# Reshaping a minibinder against ribonuclease P protein

Our target was the ribonuclease P protein component from a Planctomycetota bacterium: MQPSPTDLRFPLARHRLNGAGFQRAYRHGRRARGSSFTVVVHPNGLKVRRMGLSVGKRCWKSAVRRNRVRRVFREAFRLVQAQLPQGIDVVLIASTPRLEPDLHLIQSDLNKLGWKAWRRYHEAHPELGSSETDG

Our starting point was this 72-residue minibinder: SREERIDELIDELLALLLASEDAETRAIARRARAASSREDRIEKLMRIFIEYGIDDEEADDKMQEIFDLEDQ

Predicted structure:
Amino acid sequence: MQPSPTDLRFPLARHRLNGAGFQRAYRHGRRARGSSFTVVVHPNGLKVRRMGLSVGKRCWKSAVRRNRVRRVFREAFRLVQAQLPQGIDVVLIASTPRLEPDLHLIQSDLNKLGWKAWRRYHEAHPELGSSETDG
Amino acid sequence: SREERIDELIDELLALLLASEDAETRAIARRARAASSREDRIEKLMRIFIEYGIDDEEADDKMQEIFDLEDQ
């Protein structure tokens, strides 16, 4: 299957957090805990959304299995990110053994949890309330 | 004080992790306990959550509270 034009318009390097960015978002962001994974969000001051991803070694002993999970989460982010608040860093933490790597379910949950975490960020930082979107 | 509350939360979090049935979780928690500074201990604790993985809401909430107090 040939890559679509959308694949050429979503350069992974611009949308991927480095280690320092990951730690900053994790420490200072706000999270929404789902049944299969957790989403943490933090504003980045840019016009792009970026993603950091952790697939925990406790529940996912096989590197091959972890890489498959990573691919599904990256694809879900690529498909959903335009629906999320602009200018956020998004940290995804997949550490529950019940996680099934179903692209459509992950897309749906990513959207819901991303907005929930963003609302919690604004609740914790009321001085930023003018940047809120209507829910 | 704020520092005393952070230290209390660290001790509570370590107690939760040291009570884990998972031997690797306990080993990583012991290394965090042995850290030479509060900053290094918090860093090691954070890495348990983001690199190894913890599925425990109480532990996760304590980690978040530590970060919130650091930001005050």

The site on the target ran from a helix bearing Phe22, Gln23, Tyr26, Arg27 and His28, across strands bearing Arg30, Arg31, Arg33 and Ser54, to a loop with Lys57 and Arg58. The binder met it mainly with its third and fourth helices and the loop between them. Every structure and outcome here was predicted by a model, and none was measured.

## S20D/I50M

We began with binder Ser20, a loop residue with no lasting target contact, and Ile50, which lay against target Phe22 and Tyr26 and hydrogen-bonded through its backbone to Ser54. Predicted binding with S20D/I50M held, and the starting design stayed.

Asp20 formed a salt bridge with target Arg58, and Met50 additionally reached Gln23. However, binder Gly53 lost its backbone hydrogen bond to Arg58, so gains and losses may have cancelled.

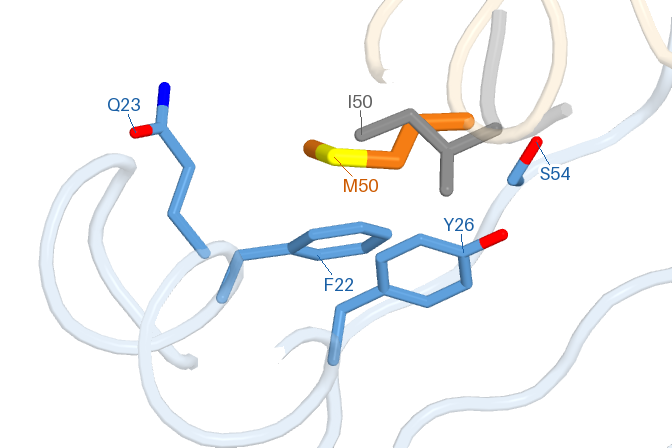
I50M is shown with target Phe22, Gln23, Tyr26 and Ser54, with the old side chain gray, the new one orange and the target blue. Here and below, any dashes link polar atoms that lie close in one sampled model; a bond that most other predictions lack is treated as absent in the text.

## I54G

Binder Ile54, in the connecting loop, only grazed target Arg58 and Ser95. Carrying I54G, the design was probably a weaker binder than the best design so far, and was set aside.

Gly54 still brushed Ser95, and binder Asp55 gained a salt bridge to target Arg58, but binder Tyr52 lost its backbone bond to that arginine. Glycine may have made the loop too flexible.

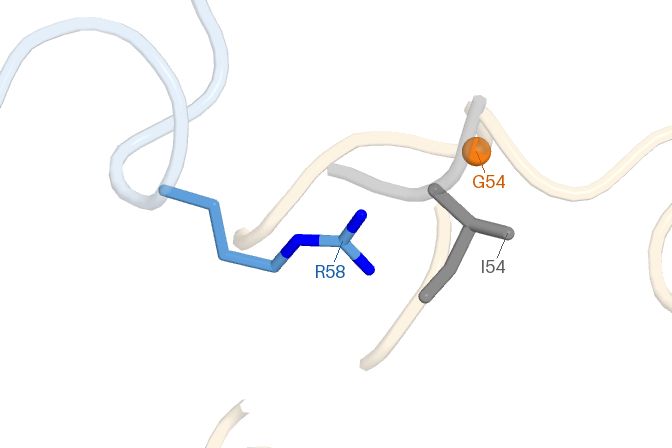
I54G is shown beside target Arg58.

## F49V/F67Y

Binder Phe49, on helix 3, lightly touched target Tyr26 and Ile93, while Phe67, on helix 4, rested against Tyr26 and Arg27. Together, F49V/F67Y yielded a far looser binder in the prediction and were dropped.

The variant could not be placed reliably, leaving no contacts to interpret. Both replacements altered the surroundings of target Tyr26, but this pair could not tell us which mattered.

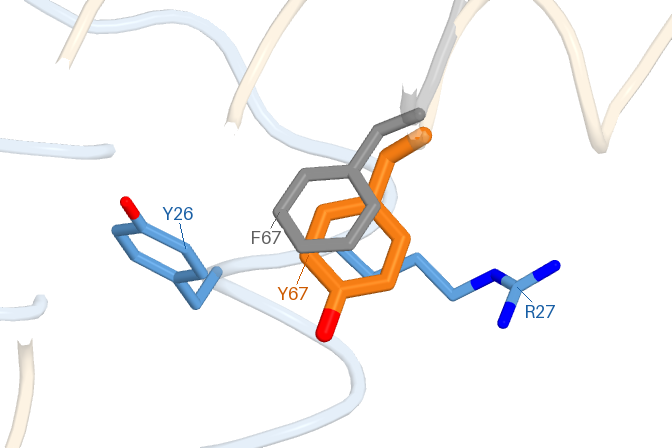
F67Y is shown with target Tyr26 and Arg27.

## A15E

Binder Ala15 sat on helix 1, without consistent target contact. The computed outcome for A15E was a wash, so alanine stayed.

Glu15 found no steady partner either. Negative charge away from the interface apparently did little, even against so basic a site.

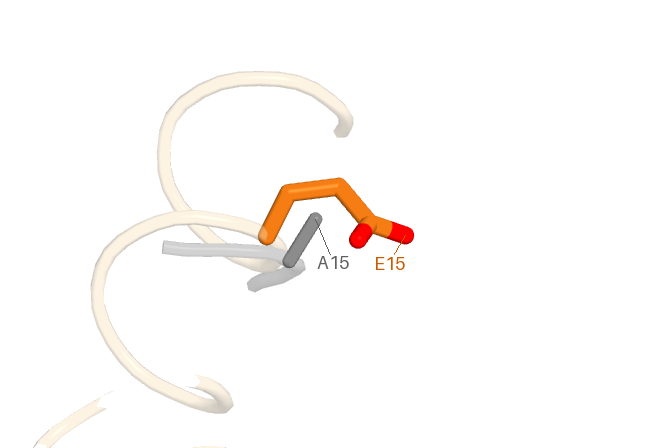
A15E is shown, with no target residue close enough to draw.

## G53F/F67R

Binder Gly53 hydrogen-bonded through its backbone to target Arg58, and Phe67 leaned on Tyr26 and Arg27. With G53F/F67R, predicted affinity fell far below the best design so far, and neither was kept.

No trustworthy binding arrangement emerged. A bulky ring could have crowded the turn, and arginine could have been repelled by target Arg27; either might have sufficed.

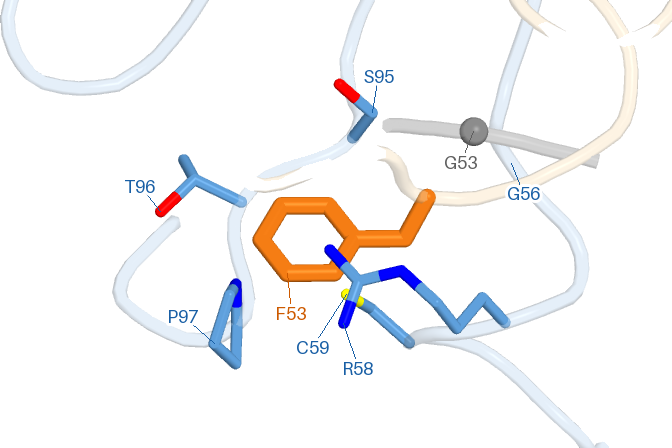
G53F, laid onto the earlier design's pose, is shown near target Gly56, Arg58, Cys59, Ser95, Thr96 and Pro97.

## F49V

Next, binder Phe49, at the fringe of target Tyr26 and Ile93, was replaced on its own. Modelled binding with F49V worsened, and the variant was not adopted.

Val49 settled against Tyr26, but binder Tyr52 lost its backbone bond to target Lys57. In this setting, the smaller side chain may have shifted helix 3.

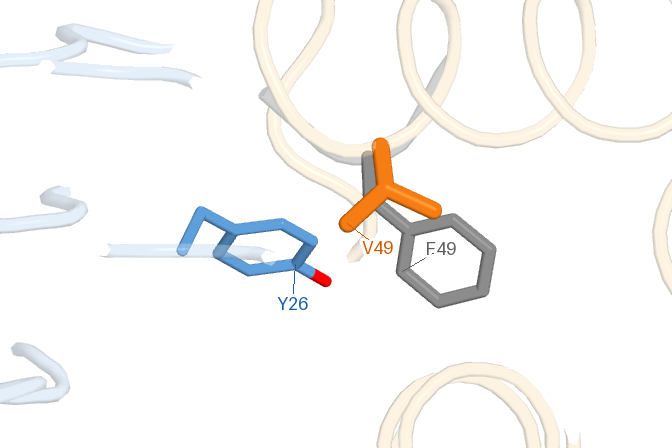
F49V is shown beside target Tyr26.

## R47Y/D71N

Binder Arg47, on helix 3, had no regular target partner, and Asp71, near the end of helix 4, hydrogen-bonded to target His28. Carrying R47Y/D71N, the design was predicted to bind more strongly, and it became the best design so far.

Tyr47 skimmed target Lys57. Asn71 kept the His28 bond, nestled against that residue and also bonded to the backbone of Arg27. Binder Glu39 gained a salt bridge to target Arg27, and binder Glu51 a backbone bond to Lys57, although Tyr52 stopped resting against that lysine. Removing a positive charge may have helped, as may asparagine's ability to donate hydrogen bonds; neither was isolated.

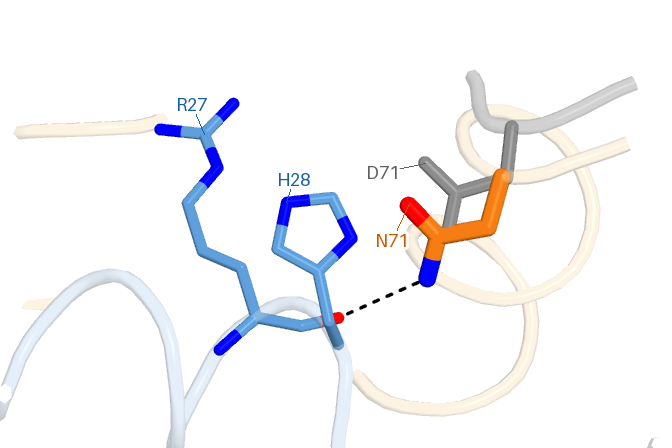
D71N is shown with target Arg27 and His28.

## L45F

Binder Leu45, on helix 3, made no persistent contact with the target. L45F yielded a tighter binder in the model and was carried forward.

Phe45 made none either, and the only addition was binder Asp60 lying against target Arg31. The contacts hardly explained the gain; better packing within the binder was one possibility.

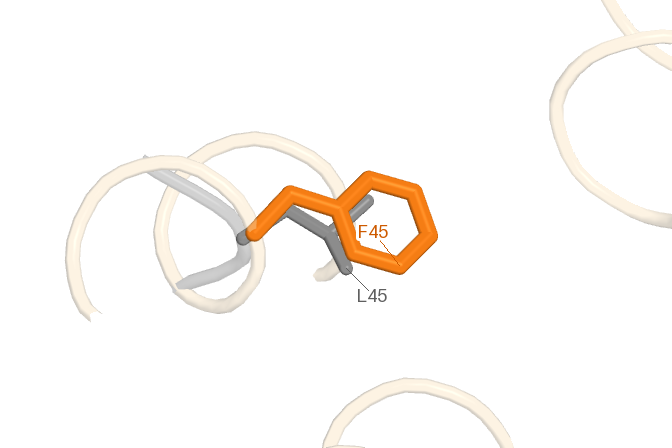
L45F is shown, with no target residue near enough to appear.

## S20D/I50M on the updated binder

Binder Ser20 still lacked a steady partner, and Ile50 still met target Phe22, Tyr26 and Ser54. This time the predicted outcome for S20D/I50M, against the best design so far, was a loss, and we kept neither.

Asp20 again paired with target Arg58, and Met50 again reached Gln23. Binder Gly53 again gave up its bond to Arg58, but now Glu51 also lost its recently acquired bond to target Lys57. The same replacements may have cost more because there was more to disturb.

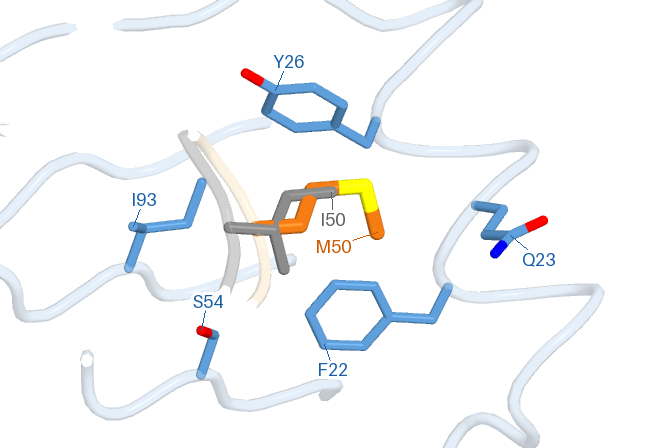
I50M is shown with target Phe22, Gln23, Tyr26, Ser54 and Ile93.

## Y52D/G53W

Binder Tyr52 bonded backbone to backbone with target Lys57 and Arg58 and lay against the latter, which Gly53 also hydrogen-bonded. With Y52D/G53W, computed affinity dropped far below the best design so far, and the pair was discarded.

The model found no dependable placement. Aspartate offered a complementary charge, but losing the tyrosine ring, or filling the turn with tryptophan, may have disrupted the backbone pairing.

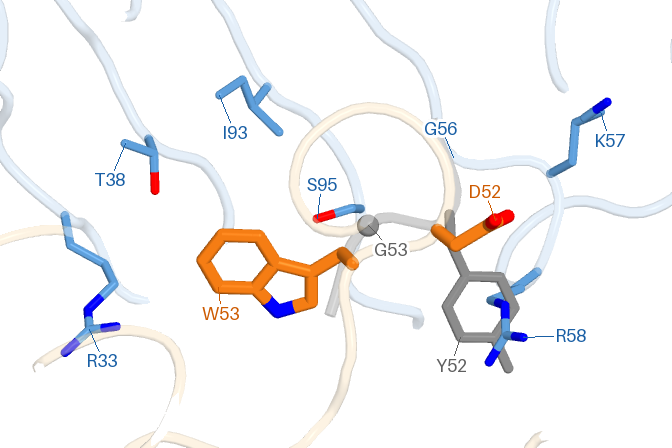
Y52D/G53W is shown near target Arg33, Gly56, Lys57, Arg58, Ile93 and Ser95.

## M46E/I50M

Binder Met46, on helix 3, lay across target Gln23, Tyr26 and Arg27, one turn from Ile50 and its contacts with Phe22, Tyr26 and Ser54. Predicted binding with M46E/I50M worsened greatly, so neither was retained.

Glu46 hydrogen-bonded to Gln23 and formed a salt bridge with Arg27, while Met50 kept isoleucine's contacts. On binder helix 4, Glu70 and Asn71 lost their bonds to target Arg27, and Gln64 no longer rested against Arg31. These changes did not clearly account for so large a drop.

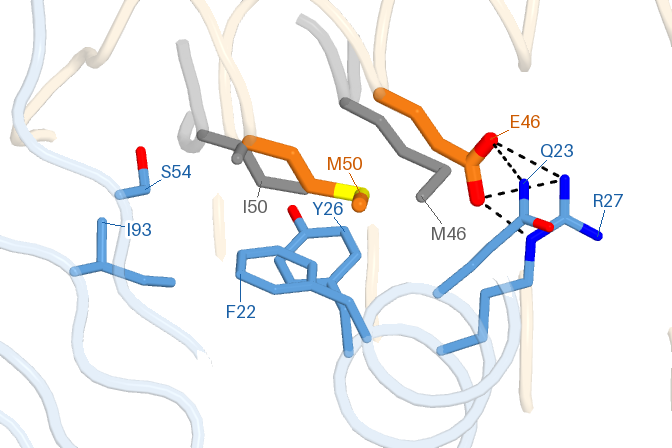
M46E/I50M is shown with target Phe22, Gln23, Tyr26, Arg27, Ser54 and Ile93.

## F67Y

Binder Phe67, lying against target Tyr26 and Arg27, now received just one extra hydroxyl. Carrying F67Y, the design was probably a far weaker binder than the best design so far, and phenylalanine stayed.

Tyr67 touched the same residues, and only binder Asp60's packing against target Arg31 disappeared. The contacts revealed little, but burying a polar group without a partner could have been costly. This replacement might also have explained much of the F49V/F67Y result.

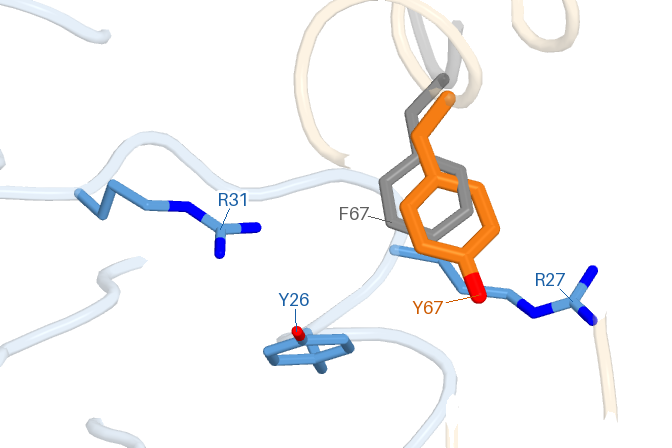
F67Y is shown with target Tyr26, Arg27 and Arg31.

## I50M/F67Y

Binder Ile50 and Phe67 both flanked target Tyr26, with Ile50 also meeting Phe22 and Ser54, and Phe67 meeting Arg27. I50M/F67Y yielded a much looser binder in the prediction and was rejected.

The binder shifted on the target. Tyr67 kept its neighbours, but Met50 left Tyr26 and Ser54 to lie against Gly19 and Phe22. Backbone bonds from binder Glu51 and Tyr52 to the target loop were lost. Methionine evidently offered no rescue for the tyrosine.

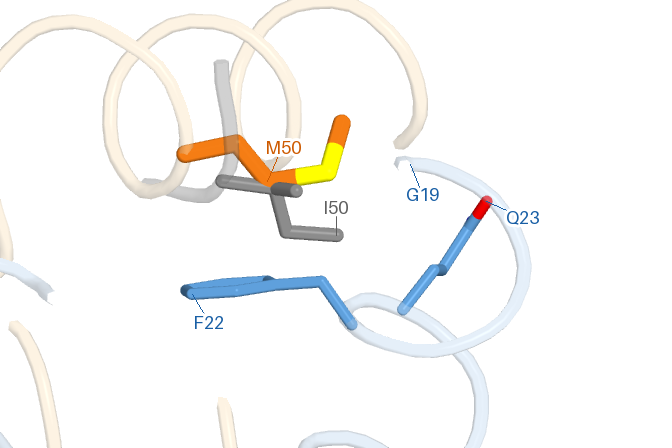
I50M is shown with target Gly19, Phe22 and Gln23, with the old binder laid onto the new pose.

## F49S/I54Y

Binder Phe49 made glancing contact with target Tyr26 and Ile93, as Ile54 did with Arg58 and Ser95. The modelled outcome for F49S/I54Y was a large loss, and both original residues stayed.

Ser49 hydrogen-bonded to Tyr26, and the backbone of Tyr54 to target Arg33. Meanwhile, binder Tyr52 lost its backbone bonds to target Lys57 and Arg58, and binder Asp55 its salt bridge to Arg33. The new bonds apparently could not make up for those.

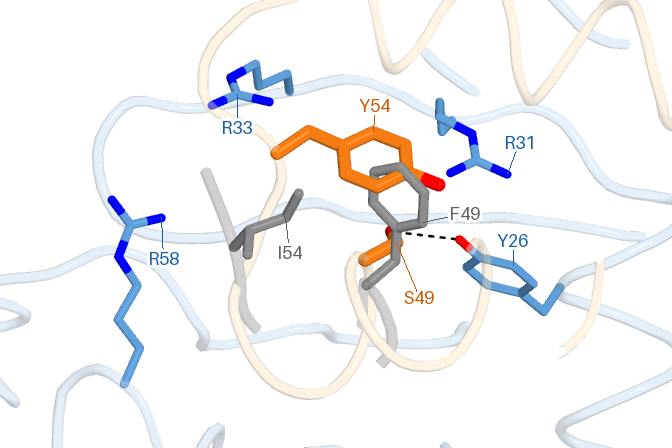
F49S/I54Y is shown with target Tyr26, Arg31, Arg33 and Arg58.

## M46E/F49V

Binder Met46 still covered target Gln23, Tyr26 and Arg27, and Phe49 still bordered Tyr26 and Ile93. With M46E/F49V, predicted affinity rose above the best design so far, and both replacements were carried forward.

Glu46 bonded to Gln23 and paired with Arg27, while Val49 remained peripheral. Binder Asp61 gained a salt bridge to target Arg31, although Glu70 and Asn71 lost bonds to target Arg27 and Asn71 its bond to His28. Each replacement had appeared in losing variants, so context seemed decisive. Perhaps the smaller valine let Glu46 settle more comfortably.

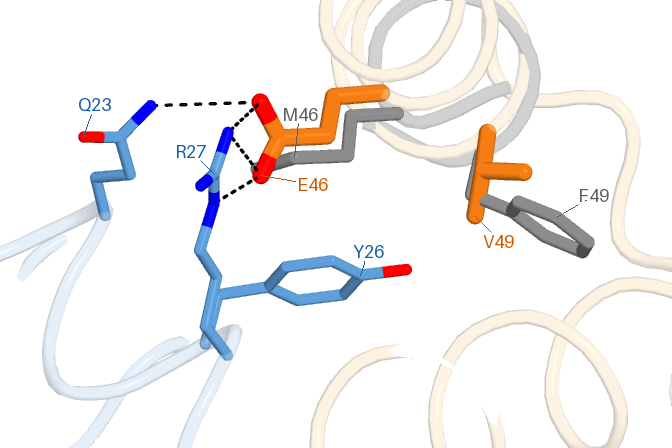
M46E/F49V is shown with target Gln23, Tyr26 and Arg27.

## V49F/D60E

Binder Val49 lightly contacted target Tyr26 and Ile93, while Asp60, on helix 4, lay against Arg31 and formed a salt bridge with Arg33. Computed binding with V49F/D60E worsened, and the variant was not kept.

Phe49 stayed peripheral, and Glu60 paired with both arginines, but binder Asp55 lost its hydrogen bond to target Thr96. The longer acid may have strained the fit, or phenylalanine may no longer have suited its neighbours.

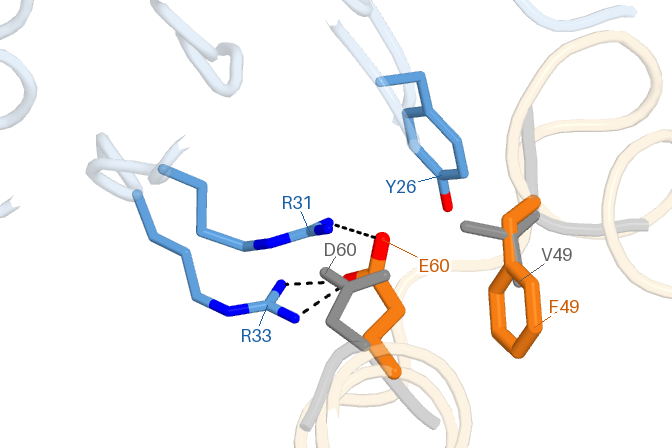
V49F/D60E is shown with target Tyr26, Arg31 and Arg33.

## What this target wanted from a binder

The best design overall carried L45F/M46E/R47Y/F49V/D71N and was predicted to bind far better than the start, with a confidently modelled interface.

Its sequence was: SREERIDELIDELLALLLASEDAETRAIARRARAASSREDRIEKFEYIVIEYGIDDEEADDKMQEIFDLENQ

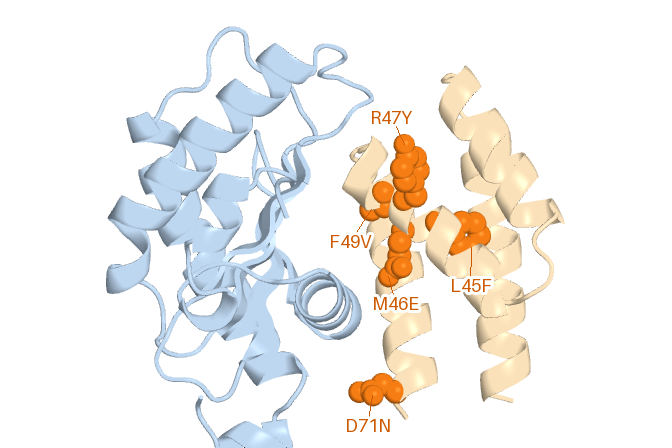
The final complex is shown with the target pale blue, the binder pale orange and the changed side chains as orange spheres.

The predictions favored nonpolar side chains around target Phe22 and Tyr26, supplied by binder Ile50 and Phe67. Even tyrosine at 67 was heavily penalized, and no variant with Met50 improved.

They also favored preserving the backbone bonds from binder Glu51, Tyr52 and Gly53 to target Lys57 and Arg58. Variants with a bulky residue at 53, or with glycine or tyrosine at 54, all fared worse, though only Gly54 was tested alone.

Around these anchors, the favored design set acids against the target's arginines: Glu39 and Glu46 at Arg27, Asp68 at Arg30, Asp61 at Arg31, and Asp55 and Asp60 at Arg33. Its neutral Gln64 and Asn71 met target Arg31 and His28, and its Phe45 helped without steady target contact. Glu46 and Val49 were favored only as a pair. Extra charge or salt bridges alone were no guarantee, and the predictions argued against trading the backbone pairing or the nonpolar patch for them.